# Fitting an antibody Fv to an archaeal Toprim protein

The starting design is an antibody Fv set against a largely helical surface of a Toprim domain-containing protein from a Candidatus Woesearchaeota archaeon. All structures and binding effects here, however plausible, are computed rather than measured.

Target: MEIEQLINNYKDFLVIVEGQKDCQCLQHLGFTHILILNKPLFAVVEEVVAQQPQKVVLLTDLDTAGKKLYRYLYKHLTRHGIPVDDTLRHFLFKETPVRQIEGLCSYLGLHKL

Starting design: VH: EVQLVQSGAEVKKPGASVKVSCKASGYIFDEHDMYWVRQAPGQGLEWIGEIETDDGKTNFNEKFKSRATLTVDTSTSTAYLELSSLRSEDTAVYYCAREHPWAYWGQGTLVTVSS VL: DIQMTQSPSSLSASVGDRVTITCKASQNIYRSLAWFQQKPGKAPKGLIYSADRLQSGVPSRFSGSGSGTDFTLTISSLQPEDFATYYCQQIFDTPYTFGQGTKVEIK

The two are predicted to dock like this:
Amino acid sequence: MEIEQLINNYKDFLVIVEGQKDCQCLQHLGFTHILILNKPLFAVVEEVVAQQPQKVVLLTDLDTAGKKLYRYLYKHLTRHGIPVDDTLRHFLFKETPVRQIEGLCSYLGLHKL
Amino acid sequence: EVQLVQSGAEVKKPGASVKVSCKASGYIFDEHDMYWVRQAPGQGLEWIGEIETDDGKTNFNEKFKSRATLTVDTSTSTAYLELSSLRSEDTAVYYCAREHPWAYWGQGTLVTVSS
Amino acid sequence: DIQMTQSPSSLSASVGDRVTITCKASQNIYRSLAWFQQKPGKAPKGLIYSADRLQSGVPSRFSGSGSGTDFTLTISSLQPEDFATYYCQQIFDTPYTFGQGTKVEIK
Repeated sequence: MEIEQLINNYKDFLVIVEGQKDCQCLQHLGFTHILILNKPLFAVVEEVVAQQPQKVVLLTDLDTAGKKLYRYLYKHLTRHGIPVDDTLRHFLFKETPVRQIEGLCSYLGLHKL
Repeated sequence: EVQLVQSGAEVKKPGASVKVSCKASGYIFDEHDMYWVRQAPGQGLEWIGEIETDDGKTNFNEKFKSRATLTVDTSTSTAYLELSSLRSEDTAVYYCAREHPWAYWGQGTLVTVSS
Repeated sequence: DIQMTQSPSSLSASVGDRVTITCKASQNIYRSLAWFQQKPGKAPKGLIYSADRLQSGVPSRFSGSGSGTDFTLTISSLQPEDFATYYCQQIFDTPYTFGQGTKVEIK
């Protein structure tokens, strides 16, 4: 599956990212429902559970810190019945050198963010 | 696709140890914890314990705590269960499963303990 | 340890029947309950997590309900492939105990 088609499949779902630069990149790619991790993780989980989204796409960075954030969010969101989709994140890990979500736009040739 | 592939059947004598492997693929191994379950012939499911795949922390059912060891090798995406001081009542199929969302199970490993 | 009690231990039903299996916890486990299907010689298969959330690829005839201590798995129209043993498991606190199982047989 091409990365552009995969991105298109997910851009209308709720997406969780670490910071503002990640959010800016995803906005350029057409994502419309982006939540930035700017408060304690338990409060993020509570907010997402209250929204009752159809699913959540987790796009934390693929470094040590981002993996710890992913573990927490995946565990607690699924425990509270919120489906989590990690297909895009796993694709990035397996098929690309991208490890920081903000770098995805450079990888795709989006030079002016 | 998520897959958990376990090592083959084992036959052991009482007092021996067994080490069952569980190789994961289709996901980022150190982002999901692993737990182990056994099922004696004709019996129900019994939770053995769990391991955090990122730092190796474990929790055990007290029944197994003195004899069970859970480990991981992140370089090979493999989890291990070692059970020591085997008895005939340890004869069972041993399963690994990914803790979240509790849908992905290994195929099982039959361990037979007989003299 | 949290004890999980399933009812009934076994049942017989015909294709097309509505089947209901209950699971009771010895203490409040909120919604921290999963349901599994196991066919002879096979690993358990996840059906439902968080009491009422259907796993991907599980047919919509399966549903779960309940919270607190009382939980129900329902098969709205039993199919031939649904004969199996069903287990609940609490995932609230260690050890994560299972119910004793419910064997569903076709008449």

Numbering is sequential along each chain. Binder residues are marked heavy or light; all others belong to the target.

Heavy Asp30, Glu31, Asp33 and Asp54 form salt bridges with the target's Lys67, Arg71 and Arg89. Heavy Ile28 rests on Phe93, and heavy CDR-H3 meets Tyr74 and Lys75. Light CDR-L2 hydrogen-bonds to Gln52 and the backbone of Arg79 and Gly81. This design is the current lead until a variant beats it.

## Variant 1

Problem: Heavy Gly26 grazes the target's His90, while heavy Glu31 lies against Lys67 and Tyr70 and pairs with Arg89. What verdict would you give heavy Gly26→Thr/Glu31→Phe?

Solution: Unfavourable; predicted binding goes down. No reliable pose emerges, so the new contacts are unknown. Phenylalanine cannot form a salt bridge, which may contribute.

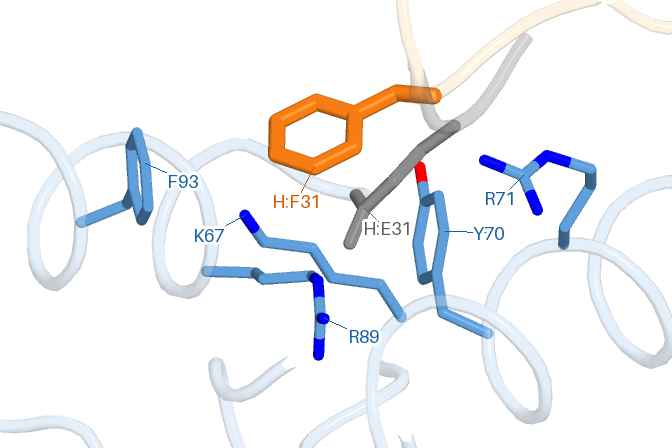
Heavy Glu31→Phe near Lys67, Tyr70 and Arg89, with the old side chain gray, the new one orange and target residues blue. Only one of the repeated predictions is pictured each time, with dashes for its possible hydrogen bonds; some don't hold up in repeat predictions, and the text doesn't count them.

## Variant 2

Problem: Heavy Glu31 pairs with the target's Arg89, and heavy Arg98 hydrogen-bonds to Tyr74. Does the binder attach better after heavy Glu31→Asp/Arg98→Lys?

Solution: No, it is predicted to attach less well, and its placement is uncertain. Both charges survive, so reach or hydrogen-bond geometry probably matters too.

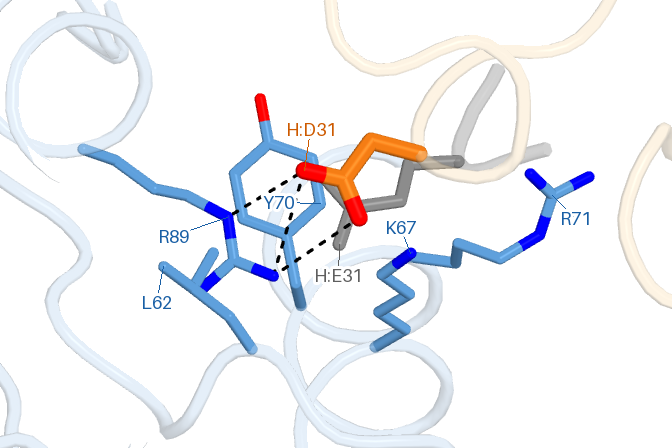
Heavy Glu31→Asp near Lys67, Tyr70 and Arg89.

## Variant 3

Problem: Neither light Gln55 nor light Phe92 makes steady contact with the target. Is light Gln55→His/Phe92→Arg an upgrade or a downgrade?

Solution: A predicted upgrade, and both mutations enter the lead. Neither new residue touches the target consistently, so contacts do not explain the gain.

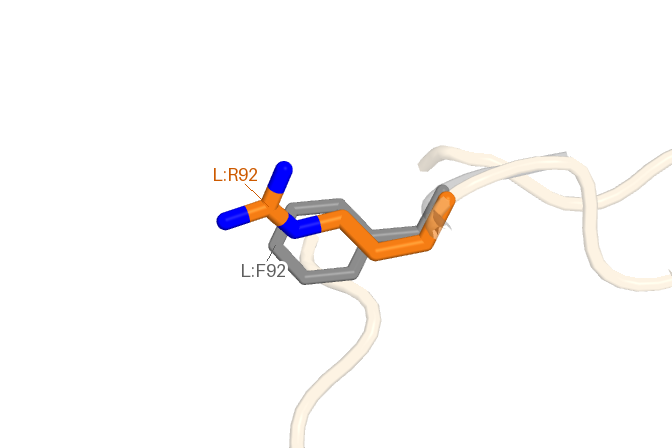
Light Phe92→Arg, with no target residue close enough to draw.

## Variant 4

Problem: Light Ser50 hydrogen-bonds to the backbone of the target's Arg79, a residue light Ile91 only brushes. Is light Ser50→Gln/Ile91→Tyr expected to enhance or reduce affinity?

Solution: Expected to enhance it; both are kept. Light Gln50 lies against His80 and Gly81, light Tyr91 against Arg79, and light Tyr96 gains a hydrogen bond to Arg79. Heavy Ile28 also reaches His90. Closer cover around Arg79 may outweigh lost packing at Tyr74, Lys75 and Thr78.

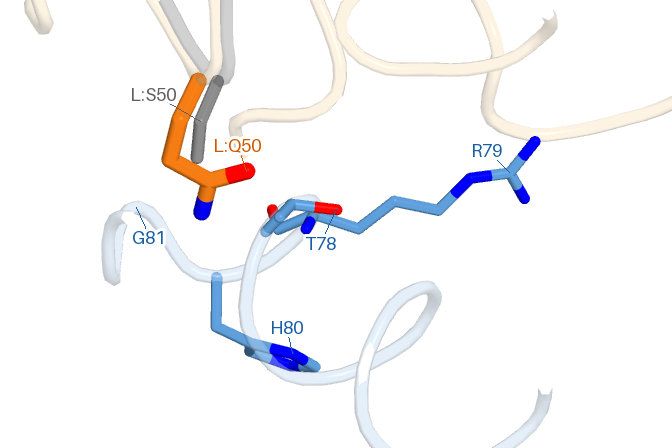
Light Ser50→Gln beside Arg79, His80 and Gly81.

## Variant 5

Problem: Heavy His32 touches the target's Tyr70 and Tyr74, hydrogen-bonding to the former. Heavy His100 now rests on Thr78 and Arg79. How would you judge heavy His32→Tyr/His100→Gly?

Solution: Favourable; predicted binding goes up, and this becomes the current lead. Heavy Tyr32 keeps the histidine's contacts and adds a hydrogen bond to Asp86, plausibly through its longer reach. Heavy Gly100 only skims Tyr74, though removing bulk could also help.

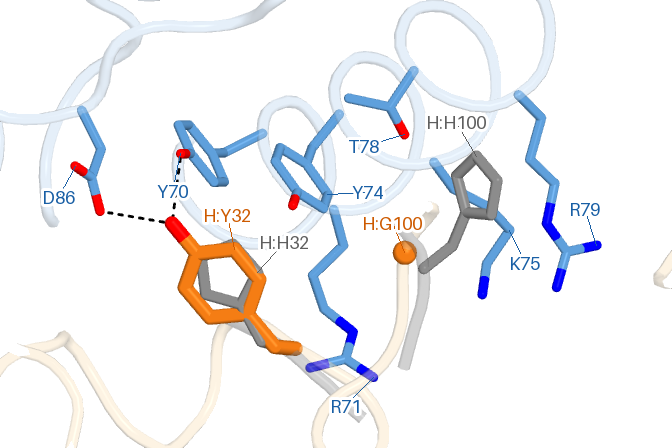
Heavy His32→Tyr/His100→Gly among Tyr70, Tyr74, Thr78 and Asp86.

## Variant 6

Problem: Heavy Glu99 touches the target's Tyr74 and pairs with Lys75; heavy Pro101 sits against Thr78. Does heavy Glu99→Tyr/Pro101→Lys improve attachment?

Solution: No, predicted attachment is far poorer. Heavy Tyr99 hydrogen-bonds to Thr78 and the Lys75 backbone, and heavy Lys101 pairs with Asp86. But the pose shifts, breaking hydrogen bonds from heavy Asp30 and heavy Thr53 to Arg71 and from heavy Arg98 to Tyr74. The new contacts apparently cannot repay that disruption.

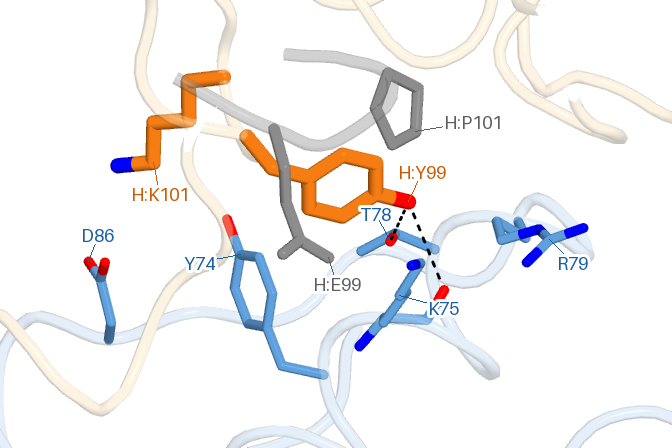
Heavy Glu99→Tyr/Pro101→Lys near Tyr74, Lys75, Thr78 and Asp86.

## Variant 7

Problem: Heavy Ile28 touches the target's His90 and Phe93, heavy Tyr32 engages Tyr70, Tyr74 and Asp86, and light Tyr49 covers Gly81. Is heavy Ile28→Tyr/Tyr32→Val with light Tyr49→Lys an upgrade or a downgrade?

Solution: A predicted downgrade. Heavy Tyr28 keeps only His90, heavy Val32 keeps only Tyr74, and light Lys49 hardly reaches the target. Valine's inability to make the tyrosine's hydrogen bonds is one likely cost.

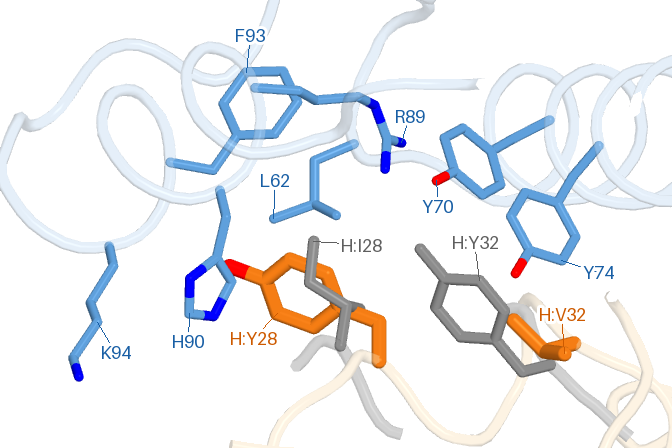
Heavy Ile28→Tyr/Tyr32→Val near Tyr70, Tyr74, His90 and Phe93.

## Variant 8

Problem: Heavy Pro101 touches the target's Thr78. Light Gln50 contacts His80, Gly81 and the Arg79 backbone, and light Tyr96 hydrogen-bonds to Arg79. Should heavy Pro101→Asp with light Gln50→Ser/Tyr96→Phe enhance or reduce affinity?

Solution: It is expected to enhance it, and all three join the lead. Heavy Asp101 only grazes Tyr74. Light Ser50 bonds to the Gly81 backbone and touches Pro83, while light Phe96 lies against Arg79.

The gain may come from new salt bridges: heavy Glu50 to Arg79, heavy Glu52 to Lys75 and heavy Arg98 to Asp86. Meanwhile, heavy Glu99 releases Lys75, and light Arg53 releases Gln52 and Gly81. Serine's return suggests that glutamine was not essential.

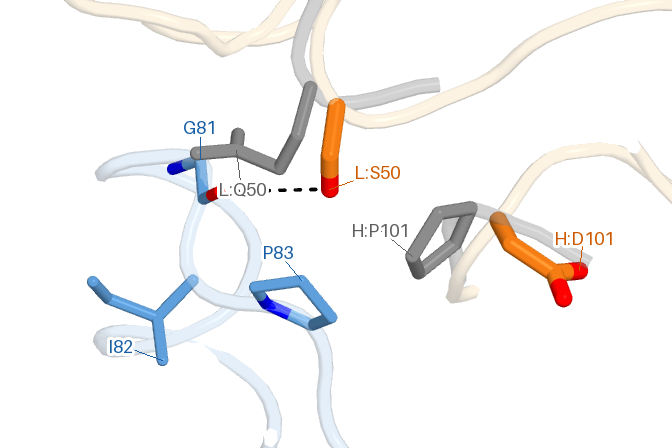
Light Gln50→Ser and heavy Pro101→Asp, with the old binder laid onto the new pose and Gly81, Ile82 and Pro83 drawn.

## Variant 9

Problem: Heavy Glu50 pairs with the target's Arg79. Heavy Asp101 brushes Tyr74, and light Arg31 brushes Gln52, His80 and Gly81. What is your verdict on heavy Glu50→Ile/Asp101→Met with light Arg31→Ser?

Solution: Unfavourable; predicted binding falls. All three replacements make only glancing contact. Heavy Glu99 takes over Arg79 but leaves Tyr74, and light Ser50 loses its Gly81 bond. The substitute salt bridge seems insufficient.

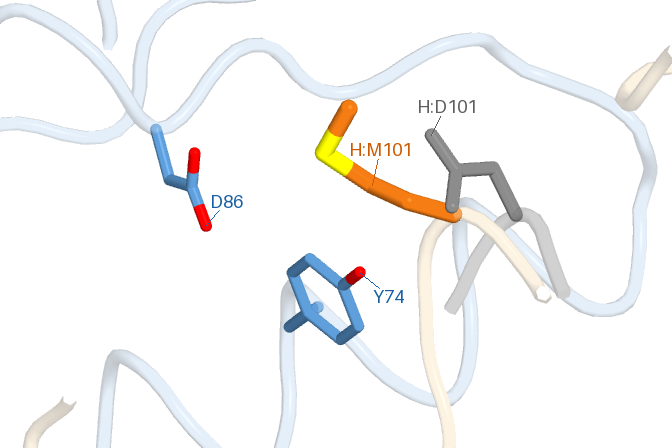
Heavy Asp101→Met near Tyr74 and Asp86.

## Variant 10

Problem: Heavy Glu31 and heavy Asp54 pair with the target's Arg89 and Arg71, respectively; light Arg31 is peripheral. Does the binder attach better after heavy Glu31→Arg/Asp54→Val with light Arg31→Ser?

Solution: No, it is predicted to attach far less well, with no dependable pose. Removing acids and adding a positive charge opposite a basic surface probably replaces attraction with repulsion.

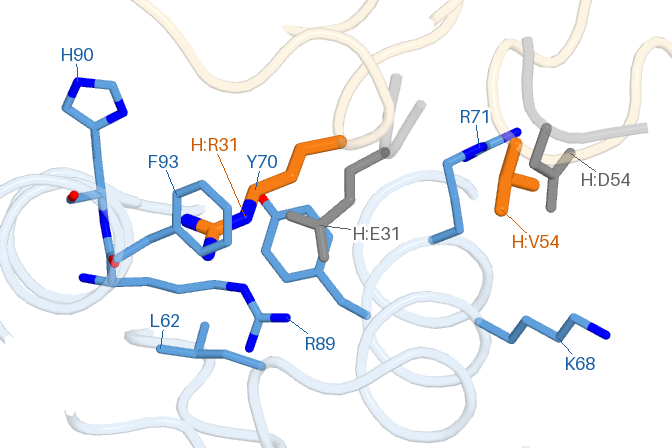
Heavy Glu31→Arg/Asp54→Val near Tyr70, Arg71 and Arg89.

## Variant 11

Problem: Heavy Glu31 links to the target's Arg89, and heavy Tyr32 hydrogen-bonds to Tyr70 and Asp86. Is heavy Glu31→Leu/Tyr32→His an upgrade or a downgrade?

Solution: A predicted downgrade. Heavy Leu31 still rests against Lys67 and Tyr70, and heavy His32 against Tyr70 and Tyr74, but their polar links vanish. Light Tyr30 also leaves His80. Filling the space is apparently not enough here.

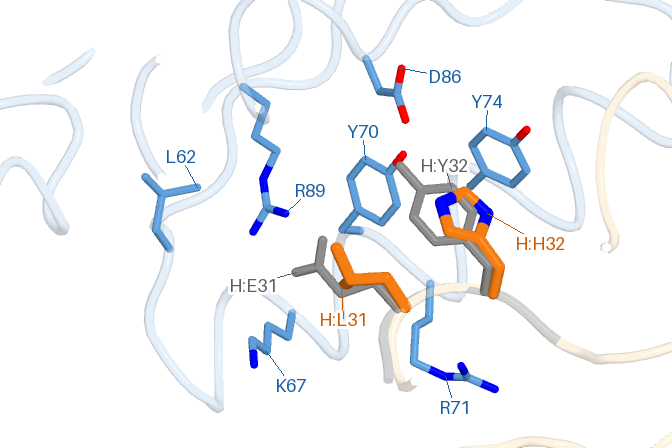
Heavy Glu31→Leu/Tyr32→His among Tyr70, Tyr74, Asp86 and Arg89.

## Variant 12

Problem: Heavy Asp33 bridges the target's Arg71 and Lys75, while heavy Gly100 skims Tyr74 and Thr78. Would heavy Asp33→Ser/Gly100→Ala enhance or reduce affinity?

Solution: It is expected to reduce it sharply. Heavy Ser33 hydrogen-bonds to both basic residues, the heavy Ala100 backbone bonds to Tyr74, and heavy Glu50 picks up Lys75. Neutral hydrogen bonds probably replace the charged ones poorly, though alanine might also strain the loop.

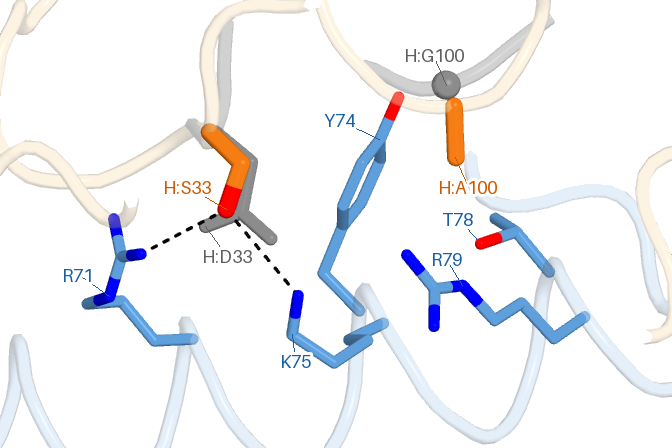
Heavy Asp33→Ser/Gly100→Ala near Arg71, Tyr74 and Lys75.

## Variant 13

Problem: Heavy Glu99 lies against the target's Tyr74, and light Arg92 now touches and hydrogen-bonds to His80. What verdict fits heavy Glu99→Asp with light Arg92→Tyr?

Solution: Unfavourable; modelled binding drops. Heavy Asp99 keeps Tyr74, and heavy Asp33 gains a salt bridge to Arg79. However, light Tyr92 only grazes Arg79 and His80, and light Tyr30 loses His80. The looser hold on that histidine is a plausible cause.

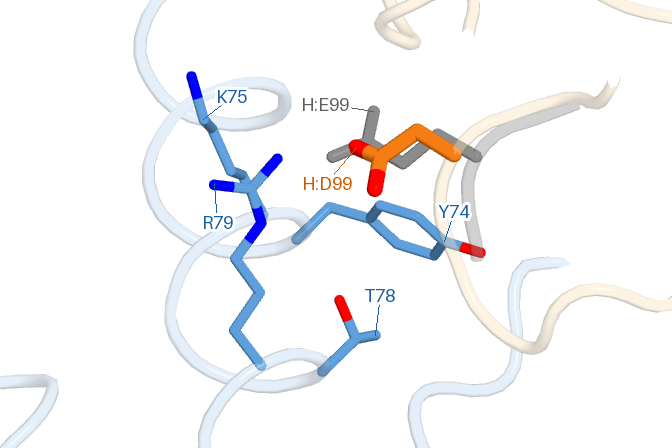
Heavy Glu99→Asp near Tyr74, Lys75 and Arg79.

## Variant 14

Problem: Heavy Ile28 rests on the target's Phe93, and light Tyr91 on Thr78. Does heavy Ile28→Trp with light Tyr91→Leu improve attachment?

Solution: No, predicted attachment weakens. Heavy Trp28 covers both His90 and Phe93, but light Leu91 leaves Thr78 and merely brushes Arg79. Leucine may be too short, or tryptophan too bulky.

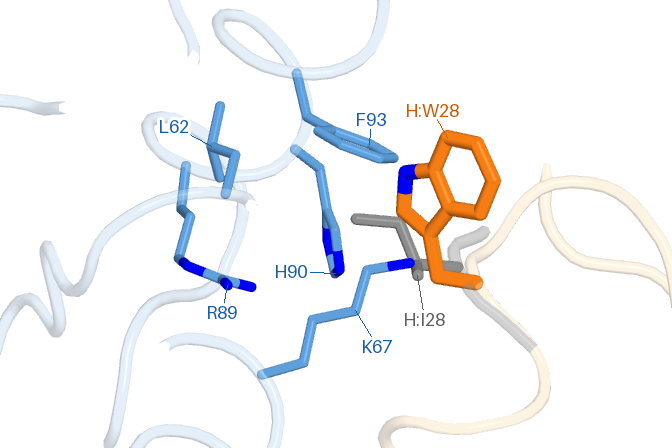
Heavy Ile28→Trp beside His90 and Phe93.

## Variant 15

Problem: Heavy Ile28 and light Tyr91 touch the target's Phe93 and Thr78, respectively; light His55 has no steady partner. Is heavy Ile28→Asp with light His55→Gln/Tyr91→Leu an upgrade or a downgrade?

Solution: A large predicted downgrade. Heavy Asp28 trades Phe93 for a salt bridge with Lys67, light Leu91 again loses Thr78, and light Gln55 finds no lasting contact. The steeper fall than in variant 14 suggests that an acid suits the Phe93 patch poorly, although the light Gln55 reversion could contribute.

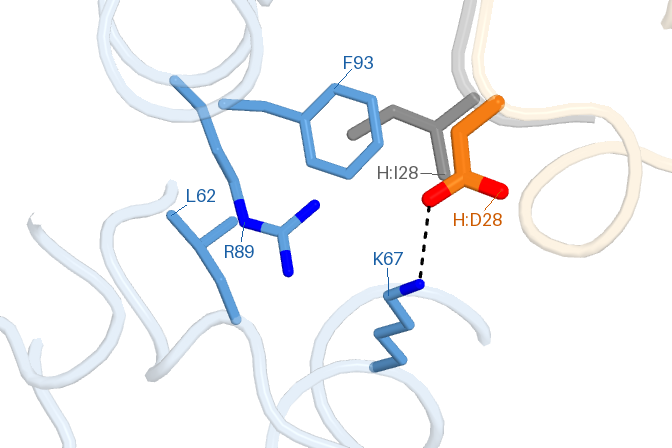
Heavy Ile28→Asp near Lys67 and Phe93.

## Variant 16

Problem: Light Arg53 lies along the target's Gln54 and Pro83, bonding to the Gln54 backbone. Light Phe96 touches Arg79. Is light Arg53→Asn/Phe96→Tyr expected to enhance or reduce affinity?

Solution: Expected to reduce it. Light Tyr96 regains its Arg79 hydrogen bond, but light Asn53 only skims Pro83, and light Tyr30 leaves His80. Asparagine probably lacks the reach for this target loop.

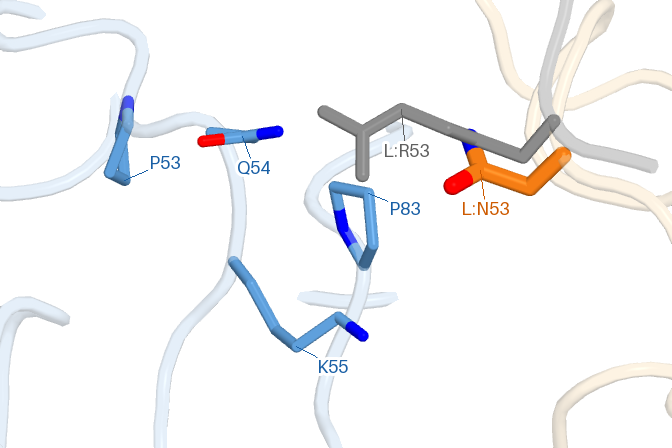
Light Arg53→Asn near Gln54 and Pro83.

## Variant 17

Problem: Heavy Ile28 contacts the target's Phe93, and light Ser32 hydrogen-bonds to the backbone of Arg79 and Gly81. How would you judge heavy Ile28→Phe with light Ser32→Asp?

Solution: Strongly unfavourable; predicted binding falls steeply. Heavy Phe28 touches Leu62 and Phe93, but light Asp32 loses the backbone bonds. Heavy Glu99 moves from Tyr74 to Arg79, and the salt bridges from heavy Glu52 to Lys75 and heavy Arg98 to Asp86 break. Aspartate normally cannot donate a hydrogen bond as serine does, which may start this disruption.

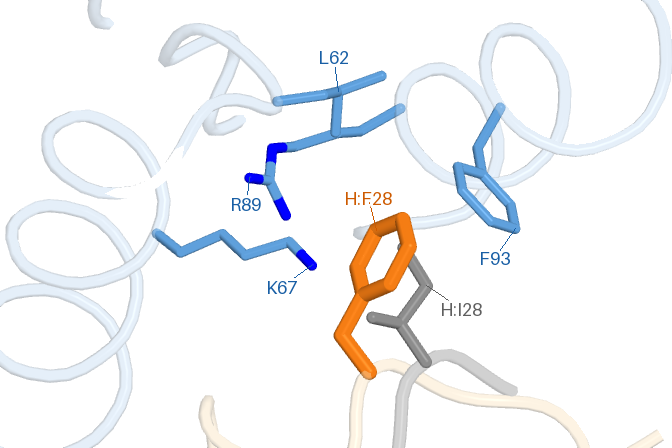
Heavy Ile28→Phe near Leu62 and Phe93.

## The final design

Variant 8 is the best overall, with a confidently modelled interface and far better predicted binding than the start. It carries heavy His32→Tyr/His100→Gly/Pro101→Asp and light Gln55→His/Ile91→Tyr/Phe92→Arg/Tyr96→Phe.

Final design: VH: EVQLVQSGAEVKKPGASVKVSCKASGYIFDEYDMYWVRQAPGQGLEWIGEIETDDGKTNFNEKFKSRATLTVDTSTSTAYLELSSLRSEDTAVYYCAREGDWAYWGQGTLVTVSS VL: DIQMTQSPSSLSASVGDRVTITCKASQNIYRSLAWFQQKPGKAPKGLIYSADRLHSGVPSRFSGSGSGTDFTLTISSLQPEDFATYYCQQYRDTPFTFGQGTKVEIK

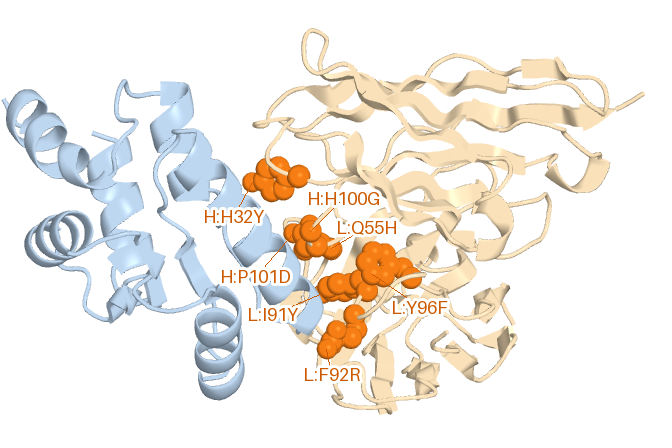
The final complex, with the target pale blue, the binder pale orange and side chains that differ from the start as orange spheres.

## What this target wants

Mutations always came in groups, so preferences at single positions are inferences.

The predictions favour acids facing the target's basic residues: heavy Asp30 for Lys67, heavy Glu31 for Arg89, heavy Asp33 and heavy Asp54 for Arg71, heavy Asp33 and heavy Glu52 for Lys75, and heavy Glu50 for Arg79. Heavy Arg98 supplies the opposite charge for Asp86.

They also favour heavy Tyr32, an aromatic hydrogen-bonder, among Tyr70, Tyr74 and Asp86, with heavy Glu99 against Tyr74 and tiny heavy Gly100 nearby. Moderately sized, hydrophobic heavy Ile28 suits Phe93.

On the other side, they favour small hydroxyls, light Ser32 and light Ser50, for the Arg79 and Gly81 backbone. Aromatic light Tyr30, light Tyr91 and light Phe96 cover His80, Thr78 and Arg79, respectively. Long light Arg53 and light Arg92 reach Gln54 and His80.

The predictions discourage removing the acidic anchors, replacing heavy Ile28 with an aromatic or acid, shrinking heavy Tyr32 or light Tyr91, and charging light Ser32. New contacts that displace established ones deserve particular caution.